# Fitting an antibody to a helical face of proteic killer suppression protein

The surface this antibody Fv covers centres on an alanine-rich helix, flanked by a shorter helix, several loops and the target's N-terminus. Small nonpolar side chains occupy the middle, with charged ones around them. The target is proteic killer suppression protein from Pseudomonadota. All structures here are computed, and each verdict on binding reflects a model's assessment of the interface rather than a measurement.

Target sequence: MIVSFRHKGLEILYRTGSARGVQAAHASKLNRILAALDAAATATELNQPGYKLHPLKGGLRGHWSVWVSGNWRVTFRFVGADVELVDYQHYH

Starting antibody: VH: QVQLVQSGAEVKKPGASVKVSCKASGYTFELLHIHWVRQAPGQRLEWMGWINTLFGVTKYSQKFQGRVTITRDTSASTAYMELSSLRSEDTAVYYCAGTGFNRKLGRSFGYWGQGTLVTVSS VL: DIQMTQSPSTLSASVGDRVTITCRASQSISNRLAWYQQKPGKAPKLLIYDASSLQSGVPSRFSGSGSGTEFTLTISSLQPDDFATYYCQQVRSSPHTFGQGTKVEIK

Computed backbone of the complex, before any changes:
């Protein structure tokens, strides 16, 4: 279950359904990612076609990434069955 | 308006299987995760399992592991629950229930089907 | 599995009474608790989610409180439509267990 966010616009989408703080073209995929994270017990449940699940390194060690579109990702960390620090960011 | 409509009542013999359908409308099916709950006469509600409708990933209550199979057909906006090796104690009303994702409902079951009575008798 | 225990199992009350139903979890579930109302022959209806949040369309005489292991559903002034069975459910972790129910009957 999702318990915290780093990205305010993504949190607003999660809490209210308002896409005002995210790219409109991403809103459908972001809603699907959020629904999956909220229901998941482990990160490996997001290992699905088109999601490109992979673990992160360095400063985000212990975090996971899933693909949104282009260079955009959602990142997160599991602590038990809870999901923390959900973020929505552009990669280079 | 989100609606969950279940298939009709069934009478089965011990050892048979039953498959109950749950058709969803009025919401994006892939965002409406489906749970199955049963209630034997005079008993509490008992959670059986659920399906992530987006990925088809399931989780079952340990009590039903090995006898229950939950599936979905995204193109038909329908979830299914199949219970095998039926016994008389499986006589119950079987409900499907939906959780809209987002903090507005938490993980609570905001949407319920009308229930399907399954009677298991010799 | 997280055990959910409701009290009382049956409660007799009159219209206008303040009704309190309690639910105890065998381990902490944070605020991950729902309350449902069920009438004979009907599916359960969601009243309260996240322990204290009122579902849309539910009368304001219903309220929920608590966190951790102890939770309360309160009906501030019982109405004829409120005679039913009430269930708590934890949604912290699978299996998402229900309490045994509390039947609220006319006195």
């Amino acid at each position: 279950m999702i318990v915290s966010f780093r990205h305010k616009g993504l949190e607003i989408l999660y809490r209210t359904g308002s896409a005002r703080g995210v790219q409109a073209a991403h809103a459908s995929k972001l809603n699907r990612i959020l629904a999956a994270l909220d229901a998941a017990a482990t990160a490996t449940e997001l290992n699905q076609p088109g999601y490109k699940l992979h673990p992160l390194k360095g400063g985000l060690r212990g975090h996971w990434s899933v693909w949104v579109s282009g260079n955009w990702r959602v990142t997160f960390r599991f602590v038990g069955a809870d999901v923390e620090l959900v973020d929505y960011q552009h990669y280079h | 308006q989100v609606q969950l409509v279940q298939s009709g009542a069934e009478v089965k013999k011990p050892g048979a299987s039953v498959k109950v359908s749950c058709k969803a409308s009025g919401y994006t099916f892939e965002l409406l995760h489906i749970h199955w709950v049963r209630q034997a006469p005079g008993q509490r509600l008992e959670w059986m399992g659920w399906i992530n409708t987006l990925f088809g990933v399931t989780k079952y209550s340990q009590k039903f592991q090995g006898r229950v199979t939950i599936t979905r057909d995204t193109s038909a906006s329908t979830a299914y629950m199949e219970l095998s090796s039926l016994r008389s104690e499986d006589t119950a009303v079987y409900y499907c229930a939906g959780t809209g994702f987002n903090r507005k409902l938490g993980r609570s079951f905001g949407y319920w089907g009308q229930g399907t009575l399954v009677t298991v008798s010799s | 599995d997280i055990q959910m225990t409701q009290s009382p199992s049956t409660l007799s009350a009159s219209v206008g009474d303040r009704v309190t139903i309690t639910c105890r979890a065998s381990q902490s579930i944070s605020n991950r608790l729902a309350w449902y109302q069920q009438k004979p022959g009907k599916a359960p209806k969601l009243l309260i989610y996240d322990a204290s949040s009122l579902q849309s369309g539910v009368p304001s005489r219903f309220s929920g409180s608590g966190s951790g292991t102890e939770f309360t559903l309160t009906i501030s002034s019982l109405q004829p439509d409120d005679f039913a069975t009430y269930y708590c459910q934890q949604v912290r972790s699978s299996p998402h267990t229900f309490g045994q129910g509390t039947k609220v009957e006319i006195k």

Numbering is sequential along each chain. Antibody residues carry the label VH or VL, and each variant is compared with the parent sequence, the best design up to that point.

## CDR-H2, CDR-H3 and the light-chain edge

The first variant combines VH N52L in CDR-H2 with VH F101I in CDR-H3. The asparagine only grazes target A36, while the phenylalanine rests against target Y14, N31, L34 and A35. Predicted binding is improved, and this pair enters the parent sequence. VH L52 lies on target A36 and A39, whereas VH I101 has no consistent contact. Leucine plausibly suits the alanine methyl groups better than a polar amide does, but the two substitutions cannot be credited separately.

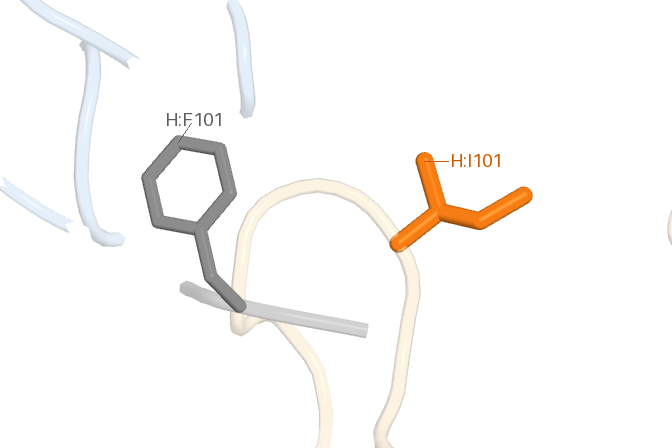
VH F101I, with the old binder laid onto the new pose and no target residue near enough to draw; close-ups show old side chains in gray, new ones in orange and target residues in blue. These views use one predicted model apiece and draw its polar contacts as dashes; the text counts only contacts that most of the models share.

VL V91Y enlarges a CDR-L3 residue that just brushes target M1. Predicted binding is essentially unchanged, so valine stays. The tyrosine finds no lasting partner on the target, suggesting that this position contributes little.

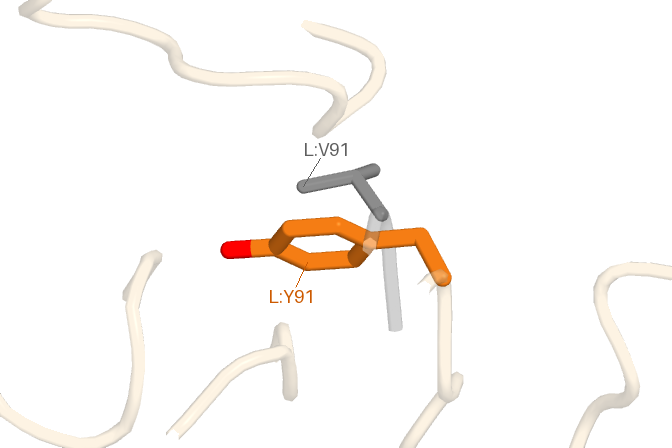
VL V91Y, with no target residue close enough to be drawn.

In CDR-H2, VH V57L lengthens a side chain that scarcely reaches target E45. The result is improved predicted binding, and the substitution is carried forward. Leucine now sits against E45. A glutamate has a nonpolar stem beneath its charged tip, and the extra reach probably lets leucine cover part of it.

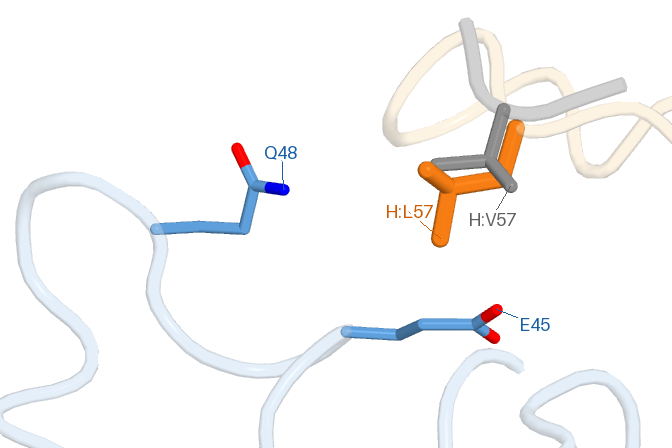
VH V57L beside target E45 and Q48.

VL R32Y replaces a CDR-L1 arginine that leans on target M1. Predicted binding stays about level, and the parent sequence keeps arginine. Tyrosine makes the same contact, so a positive charge seems unnecessary here. Elsewhere, VH R107 gains a salt bridge to target D38 while VH K59 loses one to target E45.

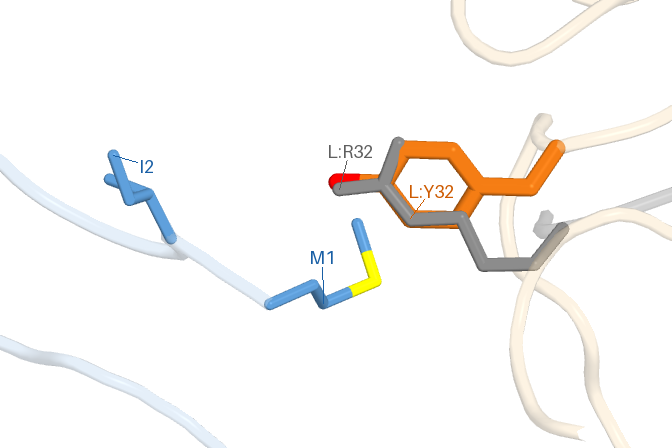
VL R32Y beside target M1 and I2.

## The central helix and its borders

VH L31K puts a charge in CDR-H1, where leucine lies against target N31 and R32. Predicted binding is sharply reduced, and the variant is dropped. The model cannot place the antibody with confidence, so there are no new contacts to read. Lysine may be repelled by the target arginine, and it also lacks leucine's compact, branched surface.

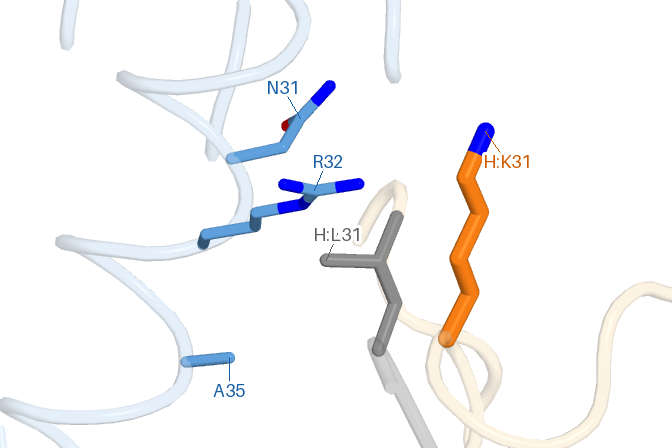
VH L31K with target N31, R32 and A35.

The next variant changes CDR-H2 with VH L52M and VH L54R. The leucine at 52 covers target A36 and A39, and the one at 54 contacts target R32. A large reduction in predicted binding follows, so both leucines remain. No reliable pose emerges. Placing arginine beside arginine could be costly, as could the greater flexibility of methionine, but neither change is tested alone.

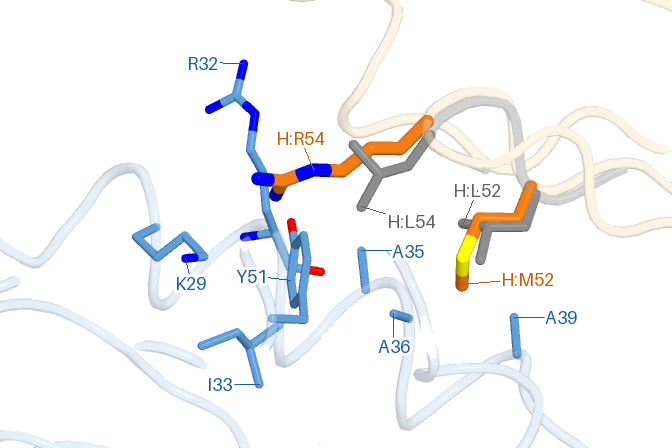
VH L52M and L54R, with the variant laid onto the earlier design's pose, near target R32, A36, A39 and Y51.

VH L31N comes together with VH R103M. The leucine touches target N31 and R32, while the CDR-H3 arginine lies along target Y14 and A35. Predicted binding is greatly reduced, and neither is kept. VH N31 hydrogen-bonds to target R32, and VH M103 contacts target Y14, adding a bond between their backbones. VH I101 also reaches target R32, and VH R107 pairs with target D38. However, VH H33 loses its hydrogen bond to the target A35 backbone and its contact with A39. The new bonds may not repay the disturbed fit on the helix, though which substitution is responsible remains open.

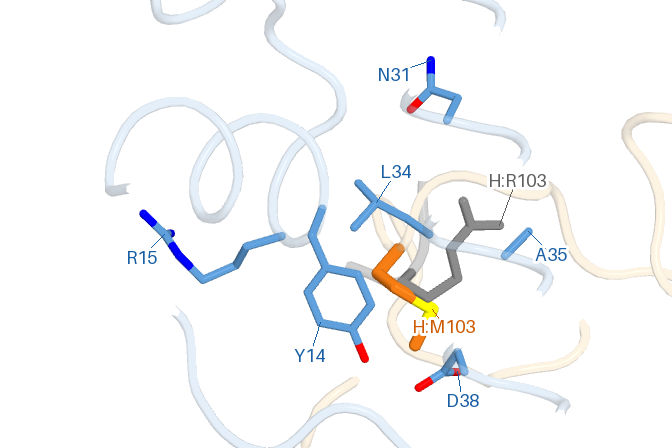
VH R103M near target Y14, R15, N31, L34, A35 and D38.

In CDR-L3, VL R92N removes an arginine that forms a salt bridge with target D82. There is little change in predicted binding, and the parent sequence stands. Asparagine makes no steady contact, and VH L52 slips off target A36, but VL R32 takes over the bridge to D82. That spare arginine may explain the tolerance.

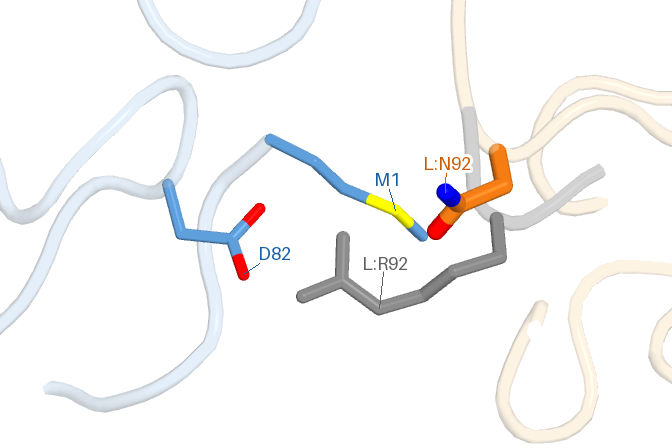
VL R92N with target M1 and D82.

VH F55Y adds a hydroxyl to the CDR-H2 ring that nestles among target A36, Q48 and Y51. This variant has much reduced predicted binding and is set aside. Its pose is too uncertain to interpret. One possibility is that the site fits phenylalanine closely, leaving neither room nor a hydrogen-bonding partner for the hydroxyl.

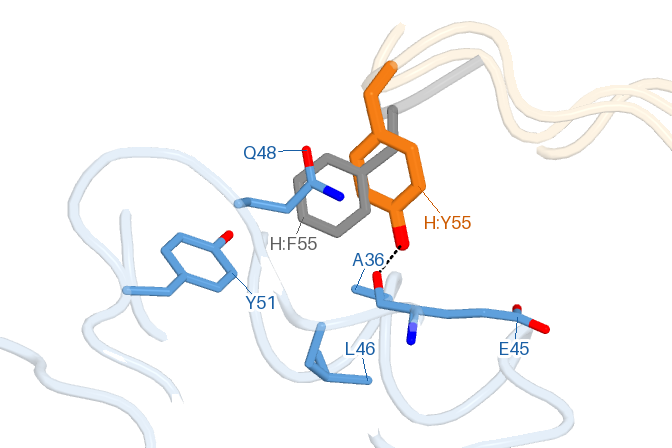
VH F55Y among target A36, E45, L46, Q48 and Y51.

## CDR-H1 and CDR-H2 along the alanine patch

VH L31F and VH H33F introduce phenyl rings into CDR-H1. The leucine contacts target N31 and R32; the histidine lies over target A35 and A39 and hydrogen-bonds to the A35 backbone. Predicted binding is reduced by a wide margin, and the pair is discarded. VH F31 has no stable contact, and VH F33 retains only A39. VH L52 shifts from target A36 and A39 to A35, while VH L57 leaves target E45. The added bulk may displace CDR-H2, although the effect cannot be assigned to either ring.

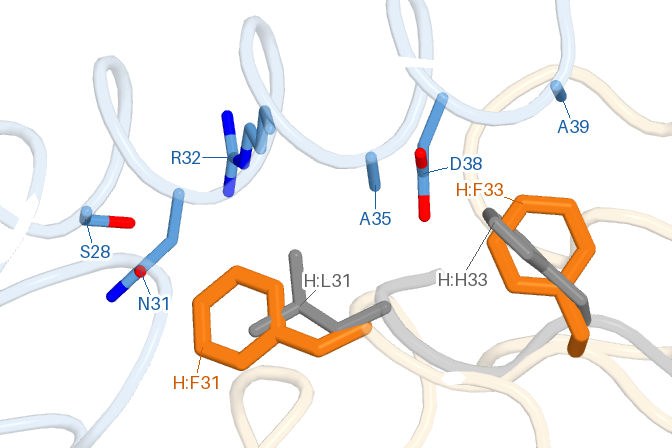
VH H33F and L31F with target N31, R32, A35, D38 and A39.

Another variant pairs VH H33Q with VH L57I, changing the histidine on target A35 and A39 and the leucine on target E45. Predicted binding is about the same, so the parent sequence is retained. Isoleucine holds the E45 contact, while glutamine only skims the alanines and lacks the backbone hydrogen bond. That bond therefore appears dispensable, at least in this combination.

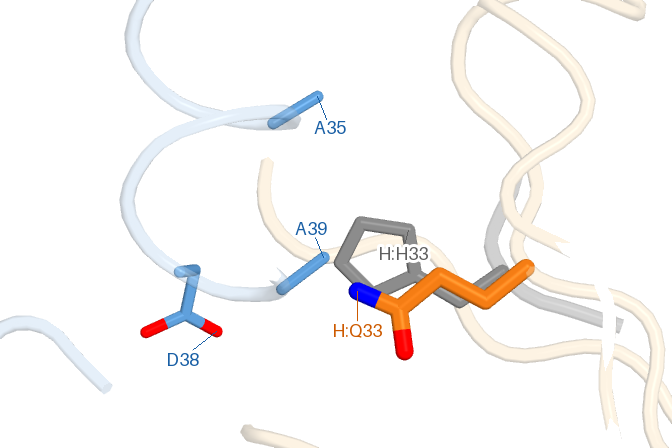
VH H33Q beside target A35, D38 and A39.

VH L57I is then made alone, again replacing the leucine against target E45. It leaves predicted binding effectively unchanged and is not adopted. Isoleucine maintains the contact. Since both isomers do better than valine, reach probably matters more here than the position of the branch.

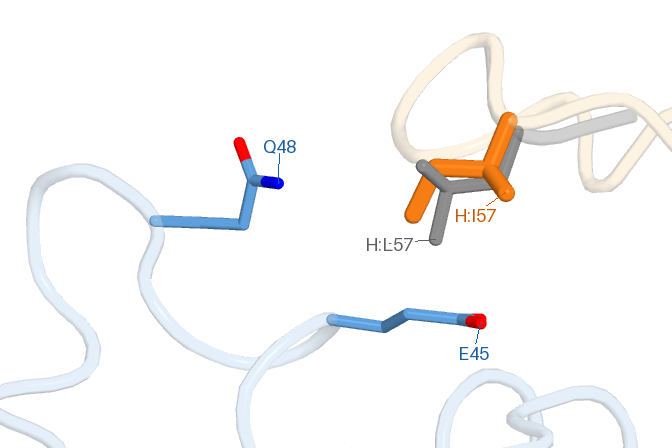
VH L57I beside target E45 and Q48.

VH F55I exchanges the ring among target A36, Q48 and Y51 for a branched aliphatic group. Predicted binding is strongly reduced, and phenylalanine stays. Isoleucine makes only glancing contact with A36. The loss spreads to CDR-H1: VH L31 leaves target R32, and VH H33 loses both target A39 and its bond to the A35 backbone. Together with the tyrosine result, this suggests that the site needs phenylalanine's particular size and shape.

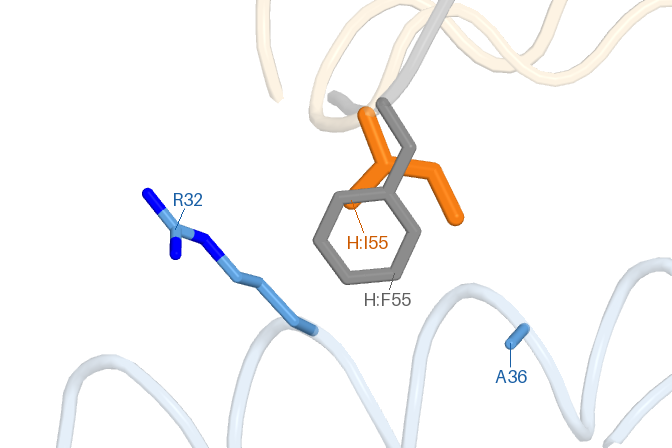
VH F55I near target R32 and A36, with the old binder laid onto the new pose.

## From the target's N-terminus to its short helix

VH R107G strips away a CDR-H3 side chain that rests on target M1. Predicted binding is reduced, and the substitution is not kept. Glycine has no persistent contact with the target. The likely costs are the lost packing and the loss of a positive charge near target D38, with which the arginine pairs in some other variants.

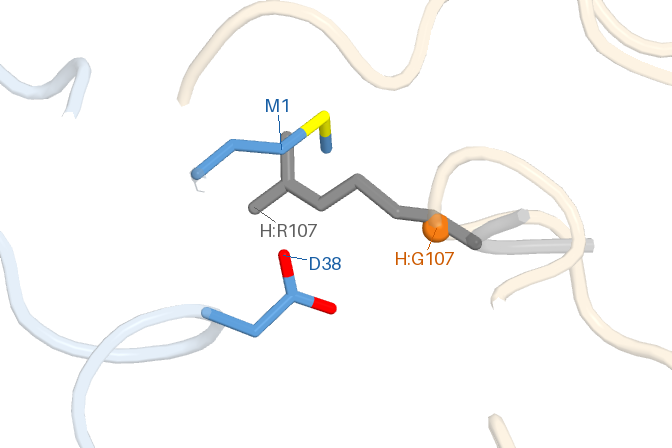
VH R107G with target M1 and D38.

VH H33Y places a larger ring where histidine covers target A35 and A39 and bonds to the A35 backbone. The outcome is a steep reduction in predicted binding, so histidine remains. Tyrosine preserves all those interactions, and the contacts do not explain the drop. A size limit would be consistent with the tolerated glutamine and the poor phenylalanine-containing variant, but that is only an inference.

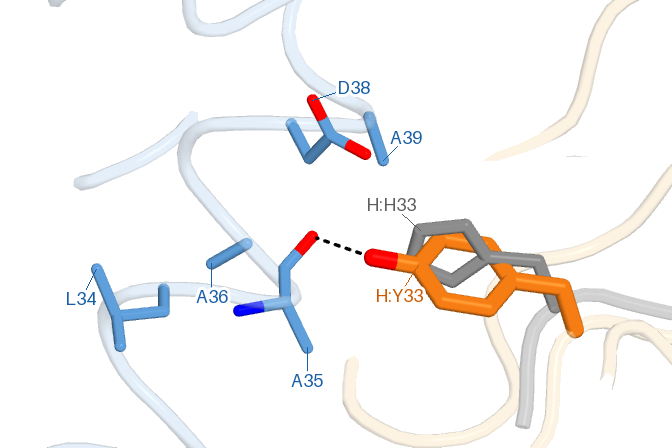
VH H33Y against target L34, A35, A36, D38 and A39.

VH K104G removes a CDR-H3 lysine that lightly touches target Y14 and R15. Predicted binding is improved, and glycine joins the parent sequence. Its backbone hydrogen-bonds to the backbone of target R15. Nearby, VH N102 gains bonds to the backbones of target L13 and Y14, and VH I101 settles against Y14. Glycine's conformational freedom probably lets the loop approach the short helix, and removing a positive charge beside R15 may help too.

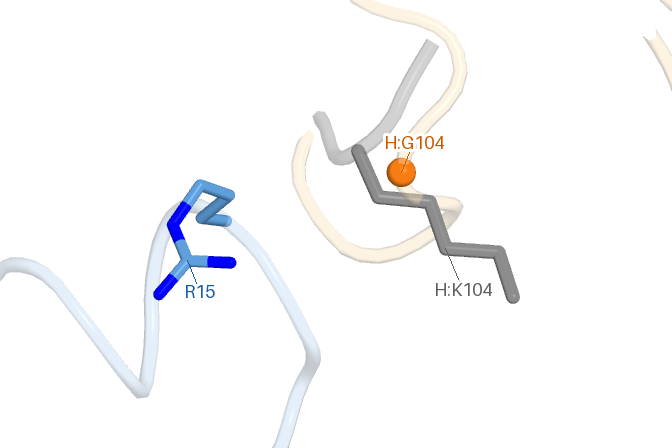
VH K104G beside target R15.

VH R107K changes an arginine that now contacts target M1, hydrogen-bonds to the target D38 backbone and forms a salt bridge with its side chain. Predicted binding shows no real change, and arginine is retained. Lysine reproduces these interactions, while VH H33 gains contact with D38. Set beside the glycine result, this suggests that either long, positive side chain will serve.

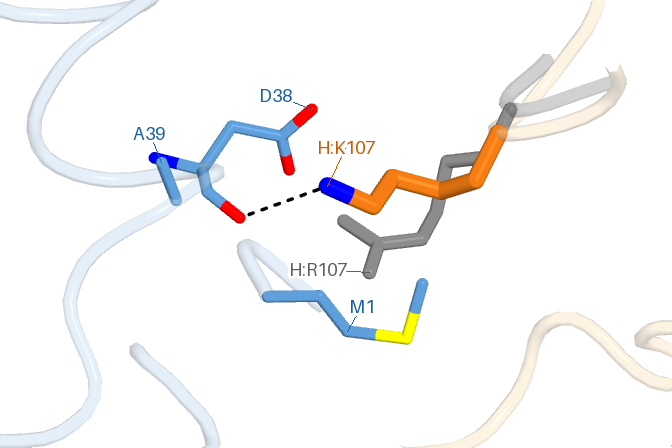
VH R107K with target M1, D38 and A39.

## The interface as a whole

The best design carries VH N52L, V57L, F101I and K104G. Its predicted binding is greatly improved over the starting antibody, and its interface is modelled with confidence.

Final antibody: VH: QVQLVQSGAEVKKPGASVKVSCKASGYTFELLHIHWVRQAPGQRLEWMGWILTLFGLTKYSQKFQGRVTITRDTSASTAYMELSSLRSEDTAVYYCAGTGINRGLGRSFGYWGQGTLVTVSS VL: DIQMTQSPSTLSASVGDRVTITCRASQSISNRLAWYQQKPGKAPKLLIYDASSLQSGVPSRFSGSGSGTEFTLTISSLQPDDFATYYCQQVRSSPHTFGQGTKVEIK

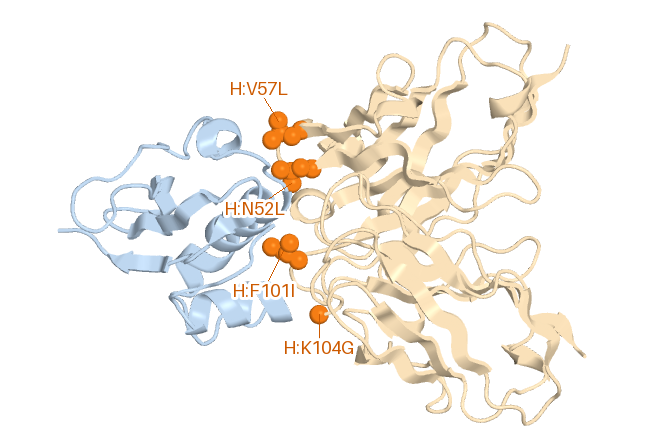
The whole final complex, with the target in pale blue, the binder in pale orange and side chains that differ from the start as orange spheres.

The predictions favor closely fitted nonpolar side chains over the central helix. VH L31 and L54 meet target R32, VH W50 and L52 cover the alanine patch, and VH F55 fits among target A36, Q48 and Y51. Positions 31 and 55 tolerate none of the replacements tried. VH 33 suits histidine and appears to accept glutamine, while VH 57 needs the reach of leucine or isoleucine to meet target E45.

In CDR-H3, the favored arrangement has glycine at VH 104, with VH N102 bonding to the short helix's backbone and VH I101 lying against target Y14, N31, L34 and A35. VH 107 calls for arginine or lysine beside target M1 and D38. Salt bridges from VH E30 to target R32, VH K59 to target E45 and VL R92 to target D82 line the rim, though the light chain tolerates each single change tried.

The predictions argue against new positive charges beside target R32, larger rings at VH 33, a hydroxyl or a smaller aliphatic group at VH 55, and removal of the side chain at VH 107.